The target is the transcriptional activator HlyU from Oxalobacteraceae.

Target sequence: MPIKYVDFYEVNYTAERLRGCKLWGAYVAIYAPSPNPMHRVNLVKKRRVSADHQFTTEADAMAEAGEAAVKLVERRQRRYVFHP

Starting minibinder: MDEKLARLVERNRNILRRNLRQVQRFRAEGIPDDSPEMKAIGKAWDAEAKAFKRAVRDRGFDPKEAMFGVPQ

Structure prediction before any mutation:
């Protein structure tokens, strides 16, 4: 269960073998926290990040997933301030 | 208008941070998620979340959109 928190966001990090090769892709999903885990709000559905890179190890893909997730969270935090 | 909504959102963000810190503290101490201590946090947090949603809706806005923006 590769779950980590960035600010109040719950981030799932995952590395998955790419089809047809011995390389790894980095994937992230982001949720808003909830008092009930069954009511978590999925903010970013699981998707591949840094898709121009294929990683030789699971660990490298996982590290990239974590880094990319922080950037995604930071960008979303800027969006919440201005809607009439 | 924007400023009132922004204040509600910022207050709720701080509530989320506080509740998350407490949950994380209990987990680090080995307190189970189904413990009375964790359930008490969840109950209070749920009440706070409902109050926030009501306040945002009363002003004519969608709480999920106000907090997190437009989904992808």
């Amino acid at each position: 269960m590769p779950i980590k928190y960035v600010d109040f966001y719950e981030v799932n990090y995952t590395a998955e073998r790419l089809r047809g090769c011995k390389l790894w892709g980095a994937y992230v999903a982001i949720y808003a926290p909830s008092p009930n885990p069954m009511h978590r709000v999925n903010l970013v559905k699981k998707r591949r990040v840094s898709a121009d890179h294929q990683f030789t190890t699971e660990a490298d893909a996982m590290a990239e997933a974590g880094e990319a997730a922080v950037k995604l969270v930071e960008r979303r935090q800027r969006r919440y301030v201005f809607h009439p | 208008m924007d400023e009132k909504l922004a204040r509600l959102v910022e207050r709720n963000r701080n509530i989320l941070r506080r509740n998350l810190r407490q949950v994380q503290r209990f987990r680090a101490e080995g307190i189970p998620d189904d413990s009375p201590e964790m359930k008490a946090i969840g109950k209070a947090w749920d009440a706070e979340a409902k109050a926030f949603k009501r306040a945002v809706r009363d002003r004519g806005f969608d709480p999920k959109e106000a907090m997190f923006g437009v989904p992808q």

All structures and binding changes described here are computed predictions, not measurements.

The first variant carries Asp46Ile, Ala66Val, Phe68Tyr and Val70Pro. Binder Asp46, in helix 2, rests on target Pro35. Binder Phe68, in helix 3, sits among the target's Phe8, Tyr9, Ala32 and Leu43, with a backbone hydrogen bond to Arg76. The other two make no steady contact. The variant is predicted to bind more tightly and becomes the incumbent, the design on which further mutations are made. Ile46 and Tyr68 keep the old contacts, loop residue Pro70 meets target Tyr80, and binder Arg13 and Leu16 gain target Val81 and Pro33, respectively. Proline may help by stiffening the loop against an aromatic ring, though no mutation is tested alone.

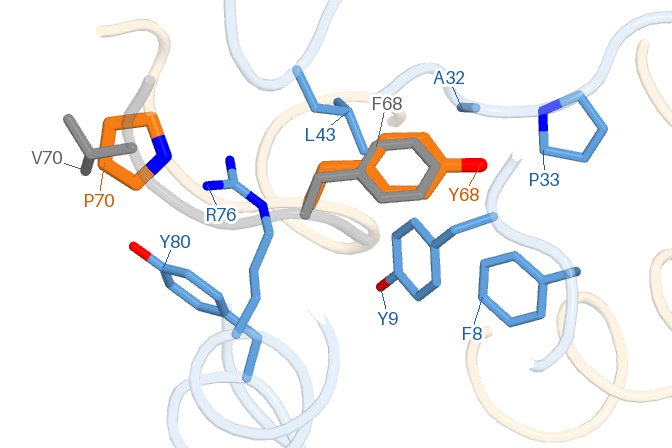
Phe68Tyr and Val70Pro near target Phe8, Tyr9, Leu43, Arg76 and Tyr80, with old side chains gray, new ones orange and target residues blue. The close-ups each come from a single predicted structure, whose polar contacts are dashed; the discussion ignores those that don't recur across predictions.

Next come Leu16Val, Gln22Arg and Asp62Asn. Of the residues replaced, only Leu16 in helix 1 has steady partners, target Phe8 and Pro33. The set is predicted to weaken binding, and the binder can no longer be placed with confidence. Valine shortens a hydrophobic contact, but without a reliable structure the cause stays open.

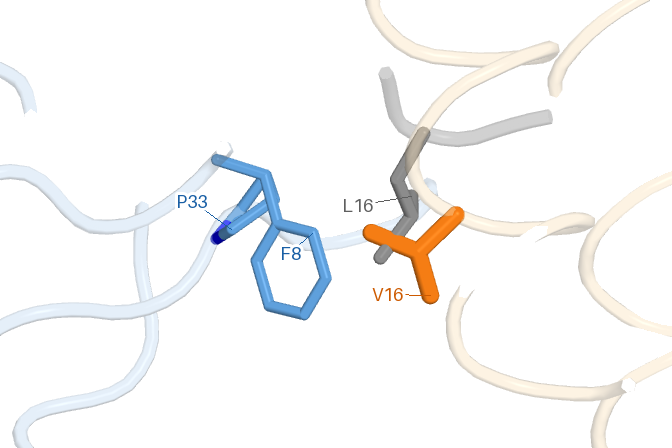
Leu16Val beside target Phe8 and Pro33.

Arg13Leu, Leu20Ile, Gln24Ile and Arg27Val all fall in helix 1. Arg13 lies against target Phe8 and Val81, Leu20 against target Tyr5 and Phe8, and Gln24 grazes that same tyrosine. Arg27 has no steady partner. Predicted binding is much weaker, with no dependable pose. Altering two neighbors of target Phe8 at once may spoil the packing around its ring.

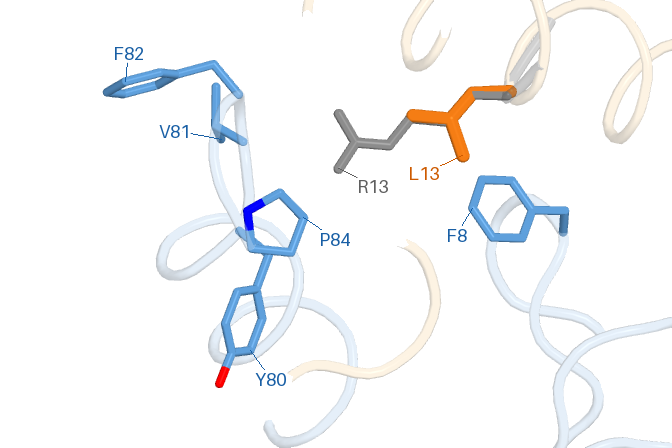
Arg13Leu, laid onto the incumbent's pose, near target Phe8, Val81 and Phe82.

Another variant combines Met1Gln, Leu16His, Glu65Tyr and Gly69Ile. In the incumbent, Met1 touches target Phe82, Leu16 covers target Phe8 and Pro33, Gly69 brushes target Tyr80, and Glu65 makes no lasting contact. This variant is predicted to bind far more weakly, and its placement is uncertain. A polar histidine plausibly suits the hydrophobic patch poorly, although losing a flexible loop glycine could also matter.

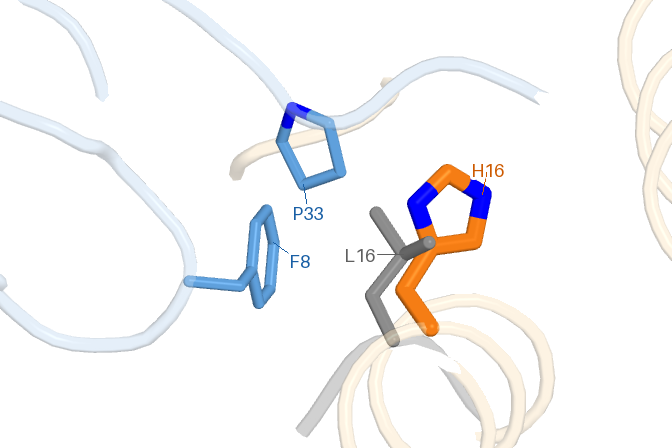
Leu16His next to target Phe8 and Pro33.

Arg13Leu returns with Leu16Met, Glu65Val and Tyr68Leu. Binder Arg13, Leu16 and Tyr68 all touch target Phe8, and Tyr68 also reaches target Tyr9, Ala32 and Leu43, while Glu65 has no steady partner. Together the mutations are predicted to weaken binding greatly. No trustworthy complex emerges. Every new residue is hydrophobic, which suggests that greasiness alone is insufficient: leucine, for instance, lacks the broad, flat face of a tyrosine.

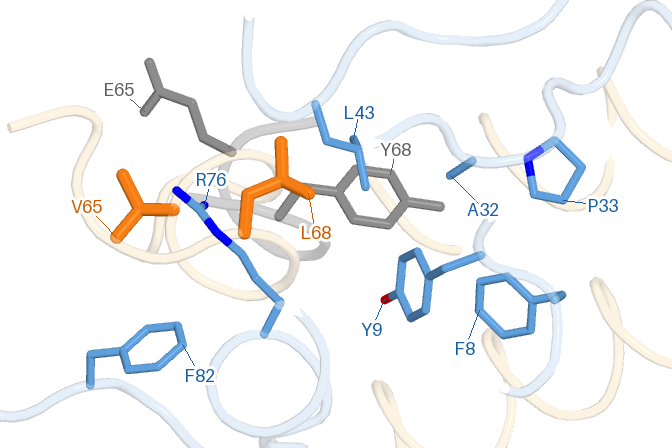
Tyr68Leu and Glu65Val with target Phe8, Tyr9, Ala32, Leu43 and Phe82.

Ala6Met, Gly42Asn and Lys64Glu change one residue in each helix, where the originals only skim target Phe82, Pro35 and Val41, respectively. The variant is predicted to bind more weakly. Met6 and Asn42 find no steady partners, and Glu64 remains marginal. Binder Trp45 leaves target Ser34 and Pro35 and, along with Ile46, meets target Pro37, while binder Lys53 reaches target Pro35. Helix 2 seems to slide along this target loop, perhaps because asparagine needs more room than glycine.

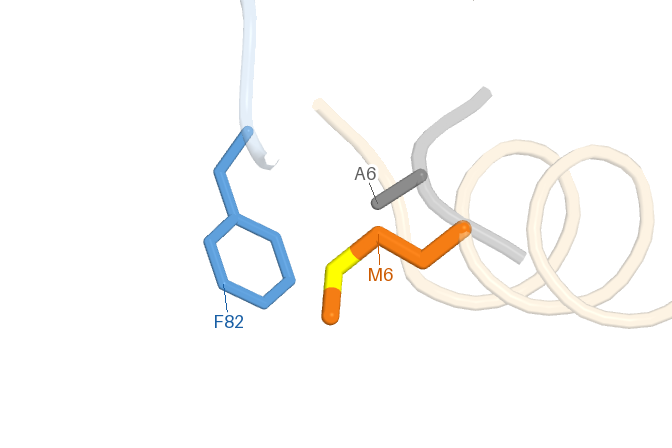
Ala6Met near target Phe82.

Leu16Val is now tried with Ala49Ser, Lys64Thr and Val66Ala. Leu16 contacts target Phe8 and Pro33, Lys64 just reaches target Val41, and the other two lack steady contacts. These mutations are predicted to weaken binding. Val16 keeps target Phe8 but loses Pro33, binder Arg13 loses target Val81, and the other new residues hold no contact. Thinner packing around helix 1 may contribute, but valine cannot be singled out.

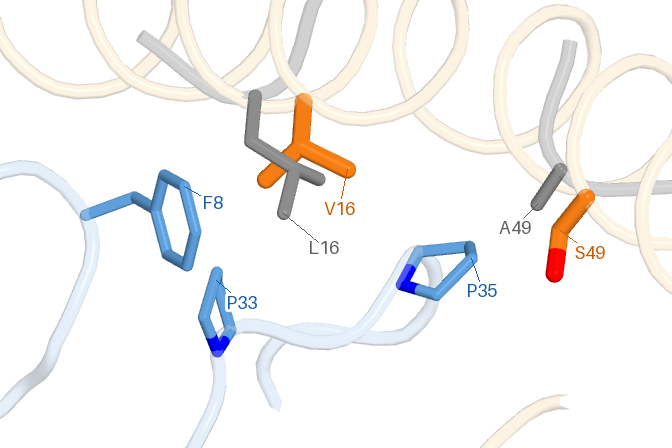
Leu16Val and Ala49Ser with target Phe8, Pro33 and Pro35.

Leu16Val and Lys64Thr appear again, joined by Glu29Gln and Phe61Leu. Leu16 sits on target Phe8 and Pro33 and Lys64 grazes target Val41, whereas Glu29 and Phe61 have no regular partners. This combination is predicted to strengthen binding, and all four mutations pass into the new incumbent. Val16 holds both of leucine's contacts. Binder Arg13 trades target Val81 for a salt bridge with target Asp7, binder Asp33 gains target Pro37, and Tyr68 gains target Pro33. Valine can therefore serve at position 16, and its differing outcomes probably reflect the accompanying mutations, which may adjust how the helices sit.

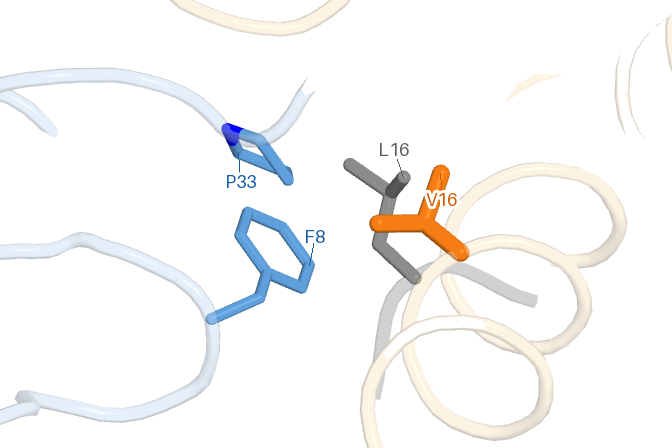
Leu16Val against target Phe8 and Pro33.

Arg13Asp, Asp33Lys, Tyr68Met and Pro70Trp each replace an interface residue. Arg13 pairs with target Asp7, Asp33 touches target Pro37, and Tyr68 fills the site around target Tyr9 and Leu43. Pro70 lies on target Tyr80, its backbone hydrogen-bonded to target Arg76. The result is predicted to bind much more weakly, with no reliable placement. Aspartate at position 13 would face a like charge, a likely penalty on top of losing the tyrosine and proline rings.

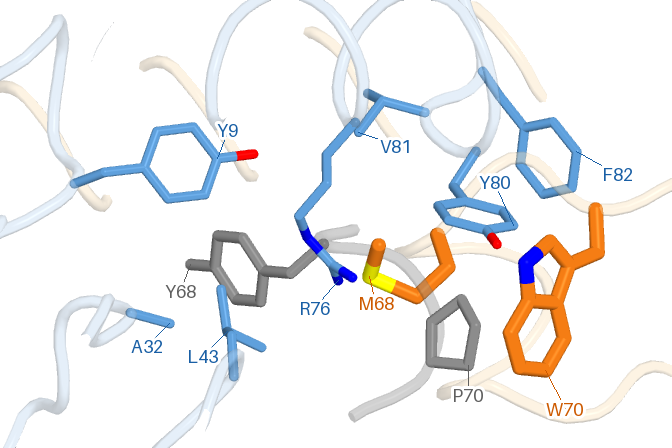
Tyr68Met and Pro70Trp, overlaid on the incumbent's pose, near target Tyr9, Leu43, Arg76 and Tyr80.

The next set is Glu10Lys, Arg17Met, Arg27Asn and Pro70Ile. Glu10 touches target Pro84, while Arg17 forms a salt bridge with target Asp7 and leans on Phe8. Arg27 skims target Tyr5 and Pro37, and Pro70 engages target Arg76 and Tyr80. Binding is predicted to weaken sharply, leaving the new contacts unresolved. Methionine can mimic arginine's hydrocarbon stem but not its charge, so the lost salt bridge is one suspect, and a looser loop is another.

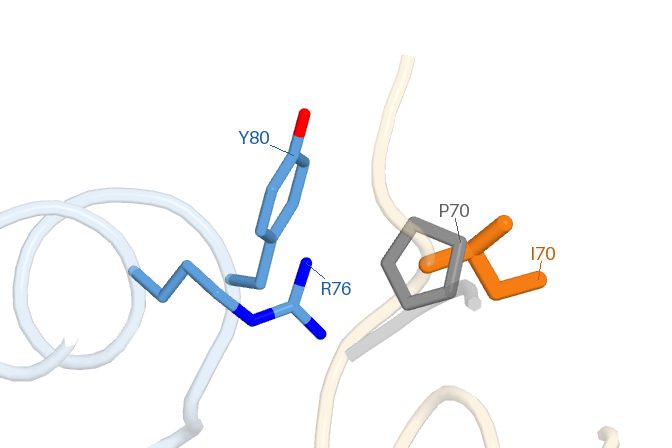
Pro70Ile, laid onto the incumbent's pose, beside target Arg76 and Tyr80.

Glu10Asp, Tyr68Asn and Pro70Ala trim the side chains that meet target Pro84, the site around target Tyr9, and target Tyr80, respectively. This variant is predicted to bind far more weakly and has no convincing pose. Small, polar asparagine would probably leave the tyrosine's hydrophobic site underfilled, though the other mutations may share the cost.

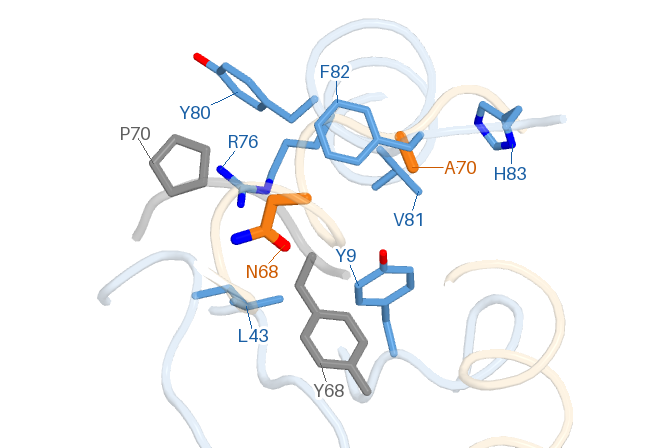
Tyr68Asn and Pro70Ala, superimposed on the incumbent's pose, with target Tyr9, Leu43, Arg76 and Tyr80.

Ala6Asp, Val16Tyr, Val66Gly and Pro71His follow. Ala6 rests on target Pro84, Val16 on target Phe8 and Pro33, and Val66 on target Phe82, while Pro71 lightly touches target Asn42 and Leu43. The mutations are predicted to weaken binding severely, and the binder's position is uncertain. Tyrosine may be too large for position 16, and glycine both removes a packing side chain and tends to destabilize helices.

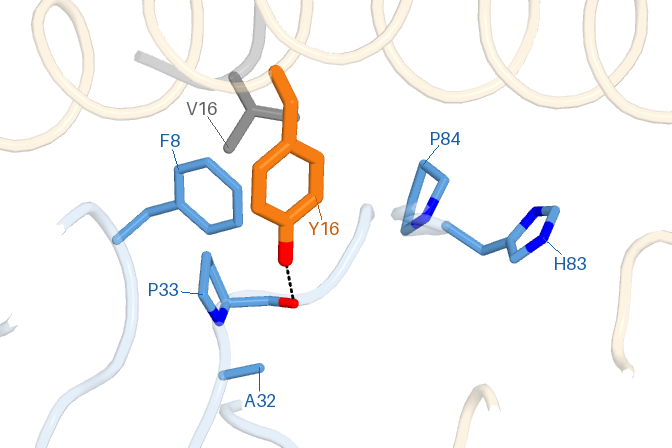
Val16Tyr near target Phe8, Ala32 and Pro33.

Val16Tyr is then combined with Arg27Leu, Val66Leu and Met67Lys. The valines contact target Phe8, Pro33 and Phe82 as before, Arg27 grazes target Tyr5 and Pro37, and Met67 grazes target Tyr9 and Val81. Again the prediction is much weaker binding without a credible complex. The shared tyrosine adds weight to the idea of crowding at position 16, although neither variant isolates it.

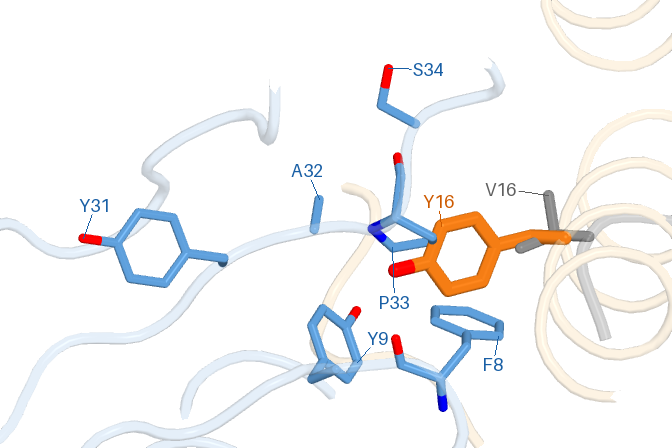
Val16Tyr, placed on the incumbent's pose, among target Phe8, Tyr9, Ala32 and Pro33.

Val9Phe, Arg27Trp and Trp45Met add aromatic residues to helix 1 and remove one from helix 2. Val9 touches target Phe82, Arg27 brushes target Tyr5 and Pro37, and Trp45 spans target Pro33, Ser34 and Pro35. The variant is predicted to bind much more weakly. With no dependable structure, contacts cannot distinguish crowding by the new rings from lost packing at position 45.

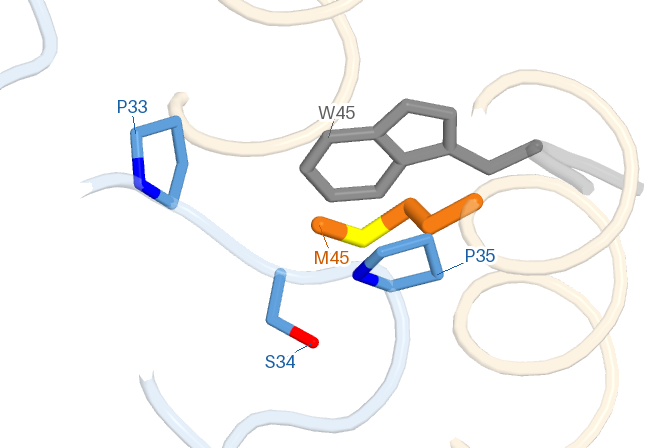
Trp45Met, overlaid on the incumbent's pose, beside target Pro33, Ser34 and Pro35.

Ala6Ile, Ile46Val, Tyr68Trp and Gln72Trp come next. Ala6 meets target Pro84, Ile46 meets target Pro35, and Tyr68 occupies its hydrophobic site. The binder's terminal Gln72 pairs backbone to backbone with target Leu43 and Lys45 and hydrogen-bonds to target Arg76. The set is predicted to weaken binding. Ile6 moves to target Phe82, Val46 keeps its partner, and Trp68 loses only target Pro33. Trp72 spreads over target Tyr9, Ile30, Leu43, Val44, Val73 and Arg76, but glutamine's hydrogen bonds vanish. Binder Leu20 gains target Tyr5, while binder Asp33 and Val66 lose their contacts. The added hydrophobic surface may fail to repay the lost hydrogen bonds.

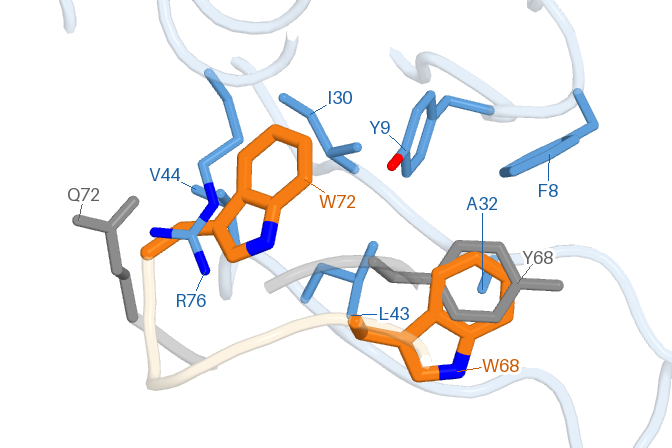
Tyr68Trp and Gln72Trp with target Phe8, Tyr9, Ile30, Leu43, Val44 and Arg76.

Another variant brings Val9Tyr, Val16His, Arg17Asn and Met67Ile. Val9 lies on target Phe82, Val16 and Arg17 share target Phe8, Arg17 also pairs with target Asp7, and Met67 skims target Tyr9 and Val81. Predicted binding weakens greatly, and no pose can be trusted. Asparagine cannot keep the salt bridge, and histidine again puts a polar ring at position 16, either of which could unseat helix 1.

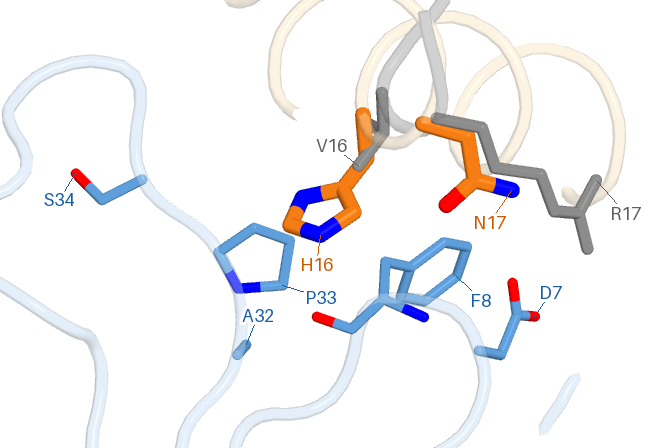
Val16His and Arg17Asn, laid onto the incumbent's pose, near target Asp7, Phe8 and Pro33.

Gln22Arg, Gln24Asp and Trp45Ser are tried together. Gln22 has no steady partner, Gln24 grazes target Tyr5, and Trp45 covers target Pro33, Ser34 and Pro35. The variant is predicted to bind more tightly and becomes the incumbent. Ser45 hydrogen-bonds to the backbone of target Pro35 and touches Pro37, while Arg22 and Asp24 make no steady contact. Binder Asn19, Leu20 and Val23 close around target Pro37, although binder Asp33 leaves it and Val66 stops packing against target Phe82. A small polar residue may let the target loop settle closer, with a hydrogen bond that methionine's side chain could not donate. Serine's share of the gain is not isolated, however.

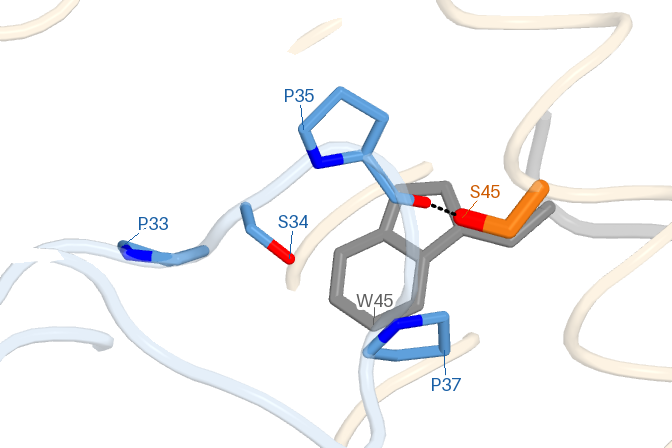
Trp45Ser with target Pro33, Ser34, Pro35 and Pro37.

This incumbent is the best design overall and is predicted to bind far more tightly than the start, with a confidently modelled interface. It carries Leu16Val, Gln22Arg, Gln24Asp, Glu29Gln, Trp45Ser, Asp46Ile, Phe61Leu, Lys64Thr, Ala66Val, Phe68Tyr and Val70Pro.

Final sequence: MDEKLARLVERNRNIVRRNLRRVDRFRAQGIPDDSPEMKAIGKASIAEAKAFKRAVRDRGLDPTEVMYGPPQ

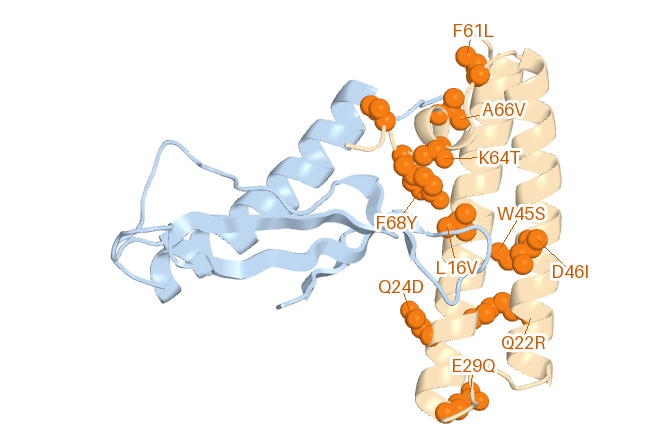
The final complex, with the target pale blue, the binder pale orange and side chains that differ from the start as orange spheres.

The predictions favor a binder that surrounds target Phe8. Arginines at binder positions 13 and 17 lie against the ring and pair with target Asp7, while modest aliphatic residues at 16 and 20 complete the packing. Along the target loop from Pro35 to Met38, they favor a small hydrogen-bond donor at binder position 45, supported by hydrophobic residues at 20, 23, 46 and 49. Binder Leu5, Ala6 and Val9 offer a nonpolar surface to target Phe82.

Toward the binder's C-terminus, the favored arrangement has tyrosine at 68 in the site lined by target Phe8, Tyr9, Ala32, Pro33 and Leu43, and proline at 70 against target Tyr80. Backbone hydrogen bonds join binder Val66 to target Phe82, and binder Gln72 to target Leu43 and Lys45. The predictions argue against removing either arginine, putting histidine or tyrosine at 16, making 68 nonaromatic, replacing Pro70, or trading the terminal hydrogen bonds for bulk. Because every variant changes several residues, each of these preferences is an inference from combinations.